Student: The target is an archaeal FUZ/MON1/HPS1 first Longin domain-containing protein: MKVLQDIWIMHKSGIVIFHRPFIESVSPQLFGAMMSALNSFAEQLSEGGLTNFELNNKRITTFKKHNLIFVSYSSKKFNQKKVNRELEKISNKFFKLYSKEVQEYRGQIGVFSKFIDKIKDSLEEYKEVN

The starting antibody Fv, its heavy (HC) and light (LC) chains each numbered sequentially, is: VH: EVQLVESGGGLVKPGGSLKLSCTASGFSILSSHMSWVRQTPEKRLEWVAFIVRFSDTAYYPDTVKGRFTISRDNAENTLYLQMSSLKSEDTAIYYCARLYNPERNYWGLGTTLTVSS VL: DIQMTQSPSSLSASLGGRVTITCKASQDISEVVAWYQHKPGKGPRLLIHYADDLKPGIPSRFSGSGSGRDYSFSISNLEPEDVATYYCLQIYLLASFGAGTKLELK

Predicted starting complex, target first:
Amino acid sequence: MKVLQDIWIMHKSGIVIFHRPFIESVSPQLFGAMMSALNSFAEQLSEGGLTNFELNNKRITTFKKHNLIFVSYSSKKFNQKKVNRELEKISNKFFKLYSKEVQEYRGQIGVFSKFIDKIKDSLEEYKEVN
Amino acid sequence: EVQLVESGGGLVKPGGSLKLSCTASGFSILSSHMSWVRQTPEKRLEWVAFIVRFSDTAYYPDTVKGRFTISRDNAENTLYLQMSSLKSEDTAIYYCARLYNPERNYWGLGTTLTVSS
Amino acid sequence: DIQMTQSPSSLSASLGGRVTITCKASQDISEVVAWYQHKPGKGPRLLIHYADDLKPGIPSRFSGSGSGRDYSFSISNLEPEDVATYYCLQIYLLASFGAGTKLELK
């Protein structure tokens, strides 16, 4: 279901290991502050739990599993259950493809960049300019 | 239009210091993993520094660790390489690069550092 | 650190010919290897990423293959513009370049 805009995957170390941007994304400075706040809350989030909140007319949904936090932006027009399902699908695909790297995370980044090709069915499309 | 423009290269004596700059346009340095890569006179390419997007976390090969520091100024959209304790083997063309996104892979034209007595 | 052993160090070939360059990684890098072309006075140019994915706009006479630790890059129907130095690069963990291969025409 094509309901997700931005997707981030952050390791508990605070490193953003995957990001799919969307053209209506927040500024890099605001995004950095938001990720820092989410990382500070990381140990308080329930394993496997979904949390959502609203910012700037968009819905932010978070999902913690093992050492990773999955974060998405979505339009408020989409049902939260659909958003939750798609974000969980993304997480399951990620762990299936990269379980070795995640379990023994050594700072790998380049290996994750092709992940975008595996999740296009969950993403809202946009025309990239520049 | 995307551009990376390096500057600050020059001639330095062994043991000296120099700071390189790389100004980006058309994309955000903060939101990108950024690297410094050098080409030696022997035409070898070597990465020398890497900084993680949205973070001050940085990585270096052993050959420069402790002597080189990568940093950025987000307000000026500029990447830096502070080099100290320079050696003759640091003589190279230094490139600012965005390596980790094949669809948005960018390199500058380089700035030359010569370390010579 | 992951080492990339690139061979040969130089090649000489005829127009219209075919050349192959190899890189061997010191460990499995899950196909996270790129091939670059570098000419004097310019920044390196990305040709292929993920072992075999040709960047849009790059001629199909460039190709790549490989898996695990062993990777190959080929240029067919050689043209004068292909004179350059070619490098493999792994970005699986940090970054490591091969030593480079200088291509000349006979």
């Amino acid at each position: 279901m094509k309901v997700l805009q931005d997707i981030w995957i952050m390791h508990k170390s605070g490193i953003v290991i995957f990001h799919r941007p969307f053209i209506e994304s927040v500024s890099p400075q605001l995004f950095g502050a938001m990720m820092s706040a989410l990382n500070s809350f990381a140990e308080q989030l329930s394993e496997g739990g979904l949390t959502n909140f609203e910012l700037n007319n968009k819905r932010i949904t978070t999902f913690k599993k093992h050492n990773l936090i999955f974060v998405s932006y979505s339009s408020k027009k989409f049902n939260q259950k659909k958003v939750n399902r798609e974000l969980e699908k993304i997480s399951n695909k990620f762990f299936k493809l990269y379980s070795k790297e995640v379990q023994e995370y050594r700072g790998q980044i380049g290996v994750f960049s092709k992940f975008i090709d595996k999740i296009k069915d969950s993403l809202e499309e946009y025309k990239e300019v520049n | 239009e995307v551009q990376l423009v390096e500057s600050g290269g020059g001639l330095v004596k062994p043991g000296g210091s120099l700071k390189l700059s790389c100004t980006a346009s058309g994309f955000s340095i903060l939101s990108s993993h950024m690297s410094w890569v050098r080409q030696t006179p022997e035409k070898r390419l070597e990465w020398v520094a890497f900084i993680v997007r949205f973070s001050d976390t940085a990585y270096y090969p052993d050959t420069v660790k402790g002597r080189f520091t990568i940093s950025r100024d987000n307000a000026e959209n500029t990447l830096y390489l502070q080099m100290s304790s320079l050696k003759s083997e640091d003589t190279a063309i230094y490139y600012c690069a965005r390596l980790y996104n094949p669809e948005r892979n960018y390199w500058g034209l380089g700035t030359t550092l010569t370390v010579s007595s | 650190d992951i080492q990339m052993t690139q061979s040969p160090s130089s090649l000489s070939a005829s127009l219209g010919g075919r050349v192959t360059i190899t890189c061997k990684a010191s460990q499995d890098i899950s196909e996270v290897v790129a091939w670059y072309q570098h000419k004097p006075g310019k920044g390196p140019r990305l040709l292929i990423h993920y072992a075999d994915d040709l960047k849009p706009g790059i001629p199909s006479r460039f190709s790549g293959s490989g898996s695990g630790r062993d990777y190959s890059f080929s240029i067919s129907n050689l043209e004068p513009e292909d004179v350059a130095t070619y490098y493999c690069l792994q970005i699986y963990l940090l970054a490591s370049f091969g030593a480079g291969t200088k291509l000349e025409l006979k």

Tutor: The structures and binding effects here, however plausible, are computed rather than measured.

Student: LC Y50 hydrogen-bonds to target S113 and the backbone of G110, V111 and K114, and rests against K114. What happens to binding with LC Y50V?

Tutor: Predicted binding drops sharply, and no reliable pose emerges. Valine probably lacks the reach and the hydroxyl this site needs. The starting design remains our template.

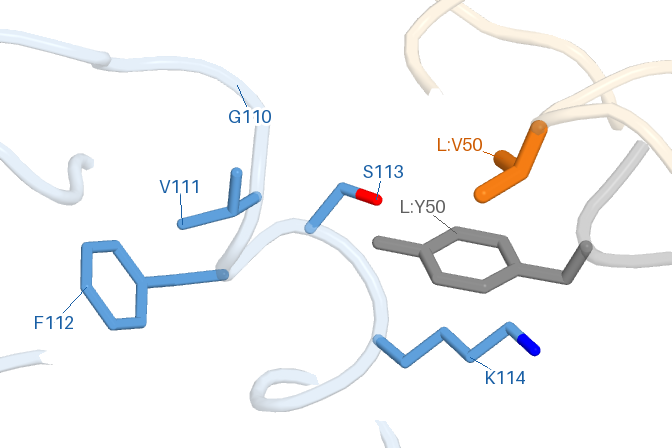
LC Y50V near target G110, V111, S113 and K114, with the old side chain gray, the new one orange and the target blue. Throughout, dashed lines are the polar contacts of just the one model drawn; some don't hold up in repeat predictions, and the text doesn't count them.

Student: HC V52 touches target I15, HC R53 grazes V16, F18 and H19, and LC D53 forms a salt bridge with K114. Can HC V52L/R53K with LC D53S be regarded as beneficial?

Tutor: No, it is predicted to be inconsequential, so the template stays. HC L52 adds target I109 and HC K53 meets V16, while the salt bridge disappears. Gains and losses may cancel.

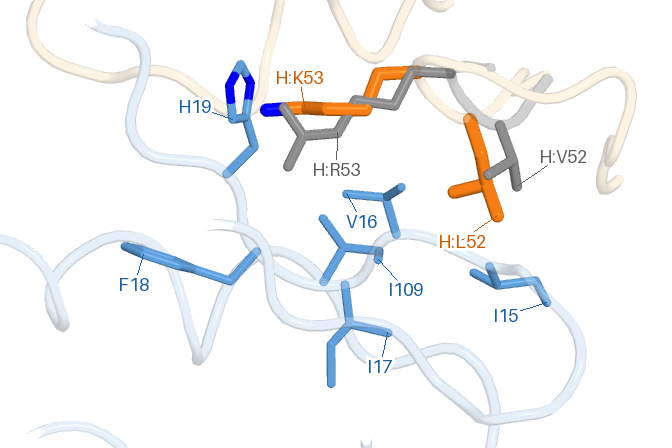
HC V52L/R53K near target I15, V16, H19 and I109.

Student: HC S31, V52 and Y100 contact target P28, I15 and G110, respectively. Is HC S31A/V52A/Y100M likely to be harmful?

Tutor: No, likely neutral, and it isn't adopted. HC A52 still reaches target I15, while HC A31 and M100 only brush P28 and I109. None of the three original side chains seems essential.

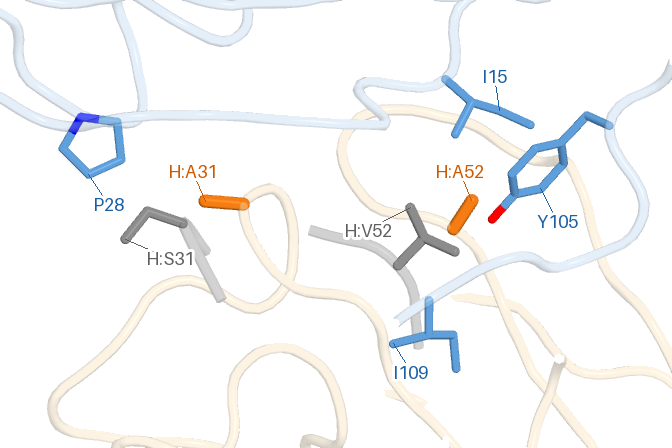
HC S31A/V52A near target I15, P28, Y105 and I109.

Student: HC L30 touches target P28, HC Y100 touches G110, and LC Y92 lies against E101 and V111, hydrogen-bonding to E101. Verdict on HC L30M/Y100M with LC Y92T?

Tutor: Strongly detrimental in the prediction, with no dependable pose. HC Y100M is tolerated in the previous variant, so suspicion falls on the other mutations, particularly the short threonine, which may not reach target E101.

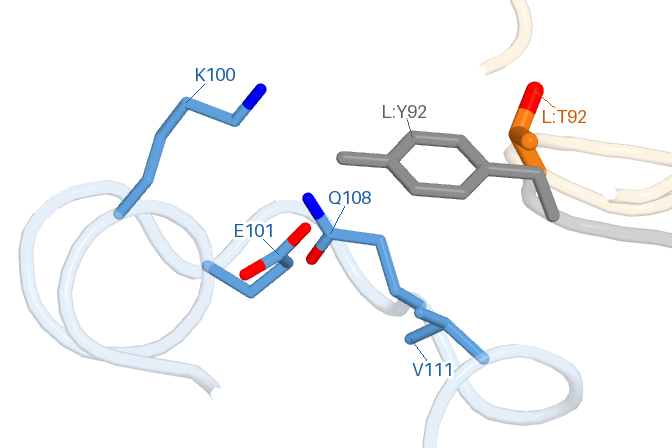
LC Y92T, overlaid on the template's pose, near target K100, E101, Q108 and V111.

Student: HC F54 sits against target P28, F31 and G32. I'm curious whether HC F54T leaves the target bound more firmly.

Tutor: No, far less firmly, as modelled, and the binder cannot be placed with confidence. This mostly nonpolar patch probably needs a large ring that small, polar threonine cannot replace.

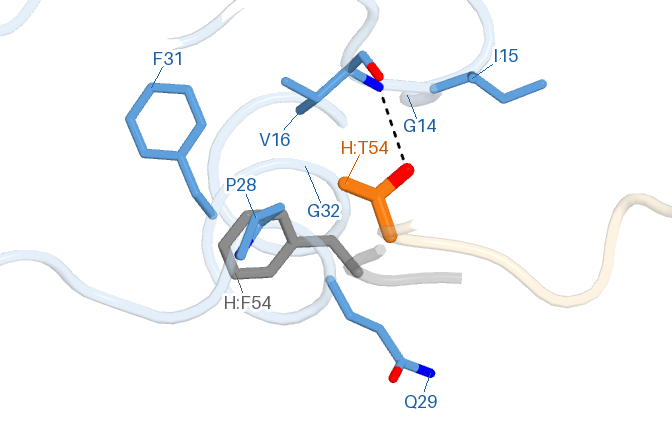
HC F54T near target P28, F31 and G32.

Student: Suppose HC F54R/R104N comes with LC Y50F/Y92M. HC R104 has no stable contact, while the three aromatics meet the target around F31, K114 and E101, respectively. What happens to binding?

Tutor: It is predicted to fall steeply, again without a trustworthy pose. Burying a charge near target F31 or losing either tyrosine hydroxyl could be responsible, but the effects can't be separated.

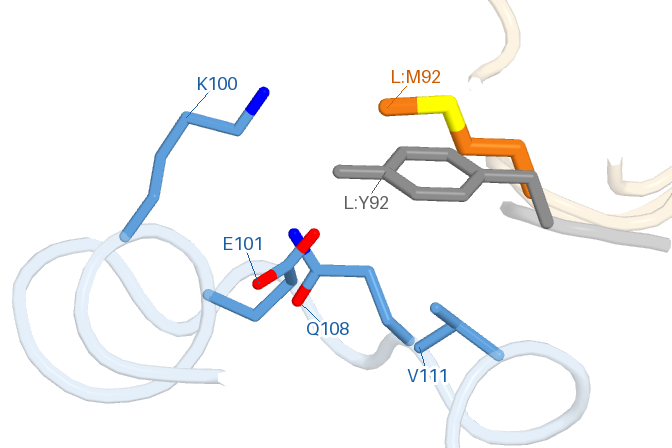
LC Y92M, overlaid on the template's pose, near target E101, Q108 and V111.

Student: HC F50 leans on target I109, and HC Y100 on G110. Can HC F50Y/Y100E be considered beneficial?

Tutor: Yes, it is predicted to help, and this becomes the template. HC Y50 keeps target I109, adds G107 and hydrogen-bonds to Y105, whereas HC E100 only skims the surface. HC R53 also gains a bond to the target's V16 backbone. The added hydroxyl may contribute, though neither mutation appears alone.

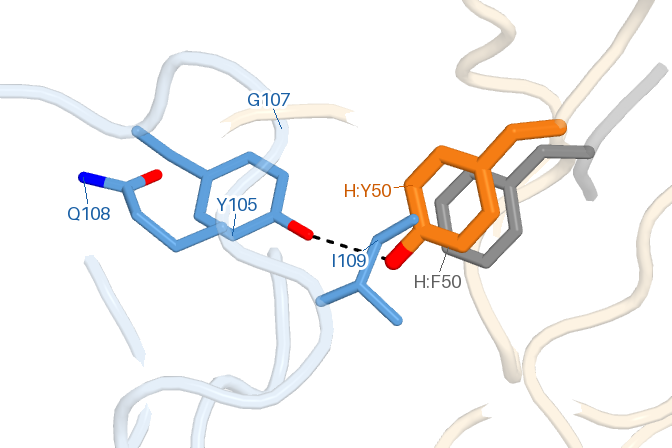
HC F50Y near target Y105, G107 and I109.

Student: HC L30 touches only target P28. Is HC L30F likely to hurt binding?

Tutor: No, it is expected to help, and it is carried forward. HC F30 spans target S27, P28 and F31, and HC F54 gains W8 and H19, although the bond to V16 goes. The broader ring plausibly covers the proline and phenylalanine better than leucine does.

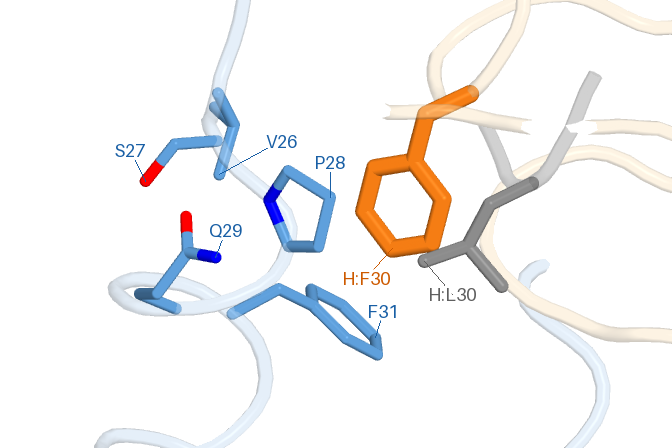
HC L30F near target S27, P28 and F31.

Student: In this template, HC Y50 contacts target I109, HC R53 touches F18 and H19 and bonds to the I17 backbone, and HC E100 grazes S113. LC I91 shares a backbone hydrogen bond with target G110. Verdict on HC Y50T/R53P/E100G with LC I91L?

Tutor: Beneficial by prediction, so all four enter the template. LC L91 keeps the backbone bond and adds target I109, which HC T50 also touches. HC P53 and G100 make only glancing contact. Leucine's shape may suit I109, but with several interactions lost, the contacts don't fully explain the gain.

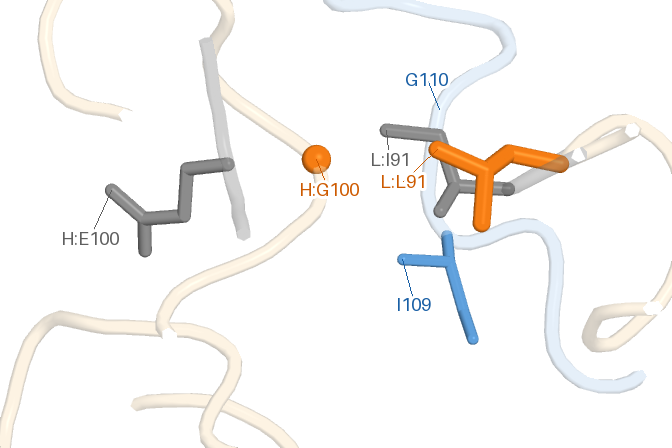
LC I91L and HC E100G near target I109 and G110.

Student: LC L91 and L94 touch target I109 and G107 and make backbone hydrogen bonds to G110 and G107, respectively. Does LC L91N/L94S hold the target more firmly?

Tutor: No, less firmly in the model. LC N91 still touches target I109, but both backbone bonds vanish, as does the bond from LC Y92 to E101. The leucines may position their loop, which would explain how side-chain mutations break backbone bonds.

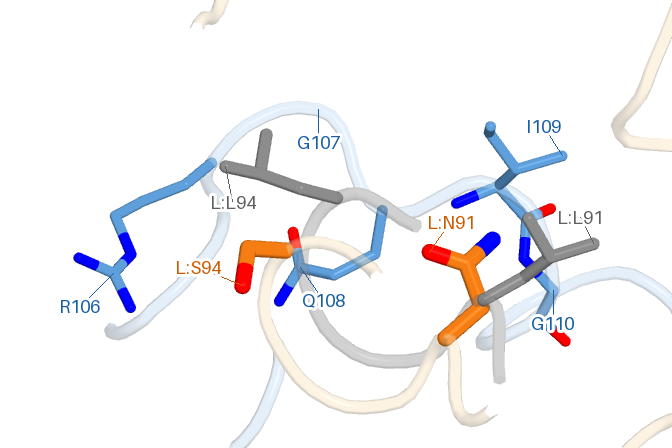
LC L91N/L94S near target G107, I109 and G110.

Student: HC F54 now nestles among target W8, V16, H19 and F31. LC Y50 engages target V111 and K114, LC Y92 engages E101 and V111, and LC L94 meets G107. What happens with HC F54L plus LC Y50G/Y92K/L94F?

Tutor: Computed binding decreases greatly, leaving no credible pose to inspect. Removing three interface aromatics together is a likely cause, though no single mutation can be blamed.

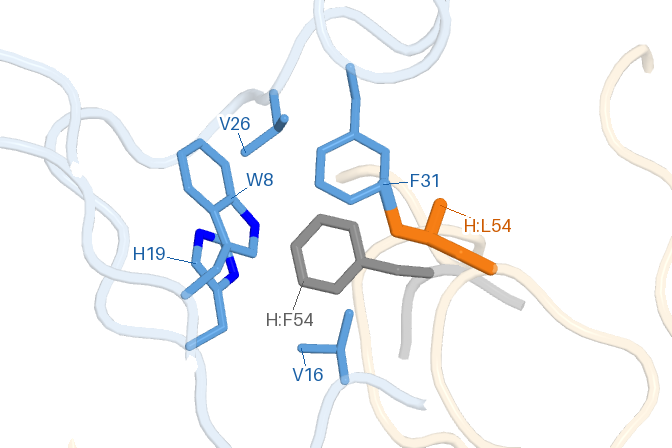
HC F54L near target W8, V16, H19 and F31.

Student: LC V32 contacts target G110 and V111, and LC L94 still has its backbone bond to G107. Can LC V32I/L94P be regarded as beneficial?

Tutor: No, it is predicted to be detrimental. LC I32 touches target Q108 and V111, LC P94 loses steady contact, and LC L91 loses its bond to G110. Proline has no backbone NH and restricts the loop, which may matter, as may isoleucine's extra bulk.

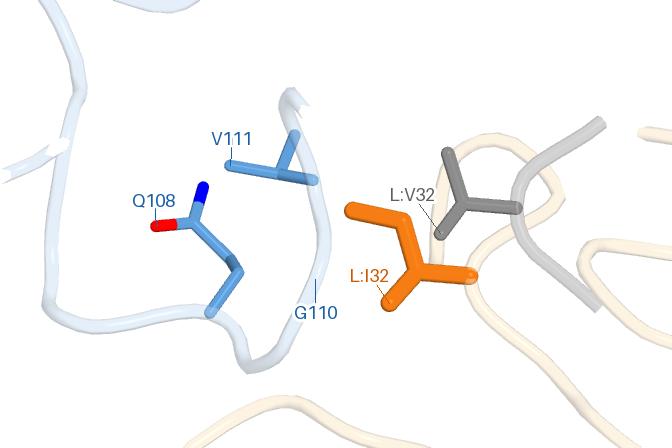
LC V32I near target Q108, G110 and V111.

Student: HC P102 just brushes target S113, while LC Y92 touches V111 and hydrogen-bonds to E101. Is HC P102E with LC Y92L likely to be harmful?

Tutor: Yes, likely very harmful. LC L92 keeps target V111 but loses E101, and HC E102 makes no lasting contact. The missing tyrosine is a plausible cause, although replacing proline could also loosen the HC loop.

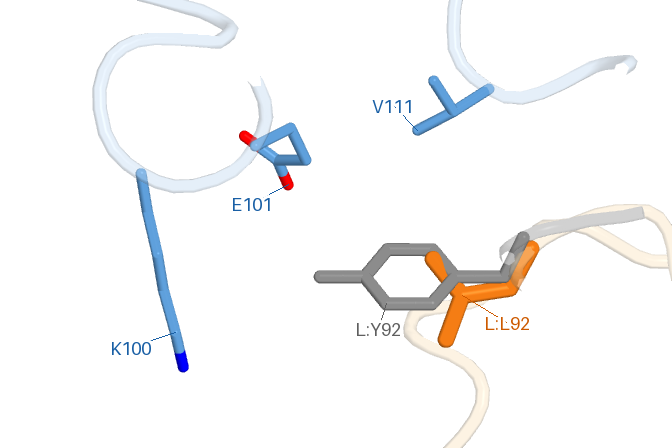
LC Y92L near target K100, E101 and V111.

Student: HC S31 grazes target H19 and S25, HC G100 grazes I109, G110 and S113, and LC D53 pairs with K114. Does HC S31N/G100Y with LC D53E leave the target bound more firmly?

Tutor: Yes, more firmly by prediction, making this the template. HC N31 contacts target S25 and V26 and hydrogen-bonds to the V26 backbone. HC Y100 covers target I109 and G110, and LC E53 preserves the salt bridge. The new amide and ring may together outweigh the losses, which include LC L94's backbone bond.

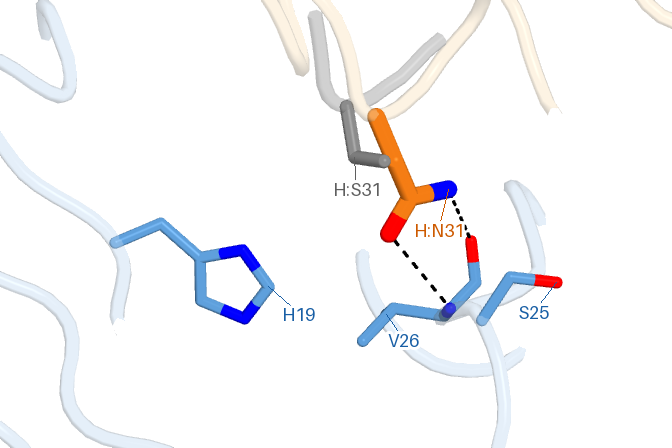
HC S31N near target H19, S25 and V26.

Student: Which design is best overall?

Tutor: That last variant, predicted to bind far better than the start: VH: EVQLVESGGGLVKPGGSLKLSCTASGFSIFNSHMSWVRQTPEKRLEWVATIVPFSDTAYYPDTVKGRFTISRDNAENTLYLQMSSLKSEDTAIYYCARLYNPERNYWGLGTTLTVSS VL: DIQMTQSPSSLSASLGGRVTITCKASQDISEVVAWYQHKPGKGPRLLIHYADELKPGIPSRFSGSGSGRDYSFSISNLEPEDVATYYCLQLYLLASFGAGTKLELK

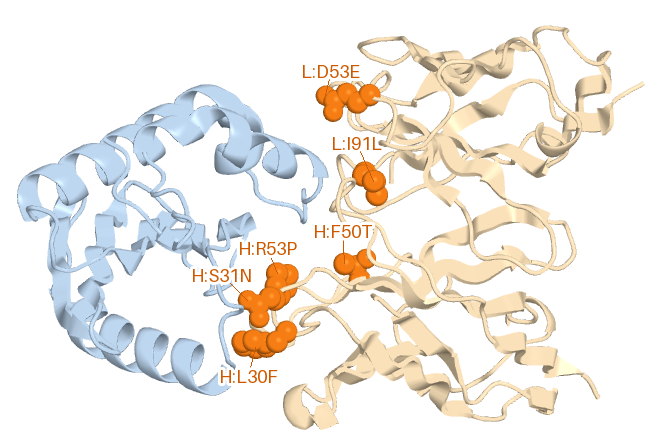
The whole final complex, with the target pale blue, the binder pale orange and side chains that differ from the start as orange spheres.

Student: So what does this target want from a binder?

Tutor: The predictions favor aromatics on two patches. On one, phenylalanines at HC 30 and 54 cover target P28, F31, W8, V16 and H19. On the other, tyrosines at LC 50 and 92 combine packing with hydrogen bonds, to the target's G110 to K114 stretch and to E101. Single mutations support HC F30, HC F54 and LC Y50. Every variant lacking LC Y92 fares far worse, but each carries other mutations too.

With less certainty, they favor leucines at LC 91 and 94 beside the target's G107 to G110 segment, asparagine at HC 31 for the V26 backbone, and an acidic residue at LC 53 facing K114. HC 50, 52 and 100 appear more tolerant. The predictions argue against replacing the key aromatics with small, aliphatic or charged residues, and against putting polar residues or proline in place of those LC leucines.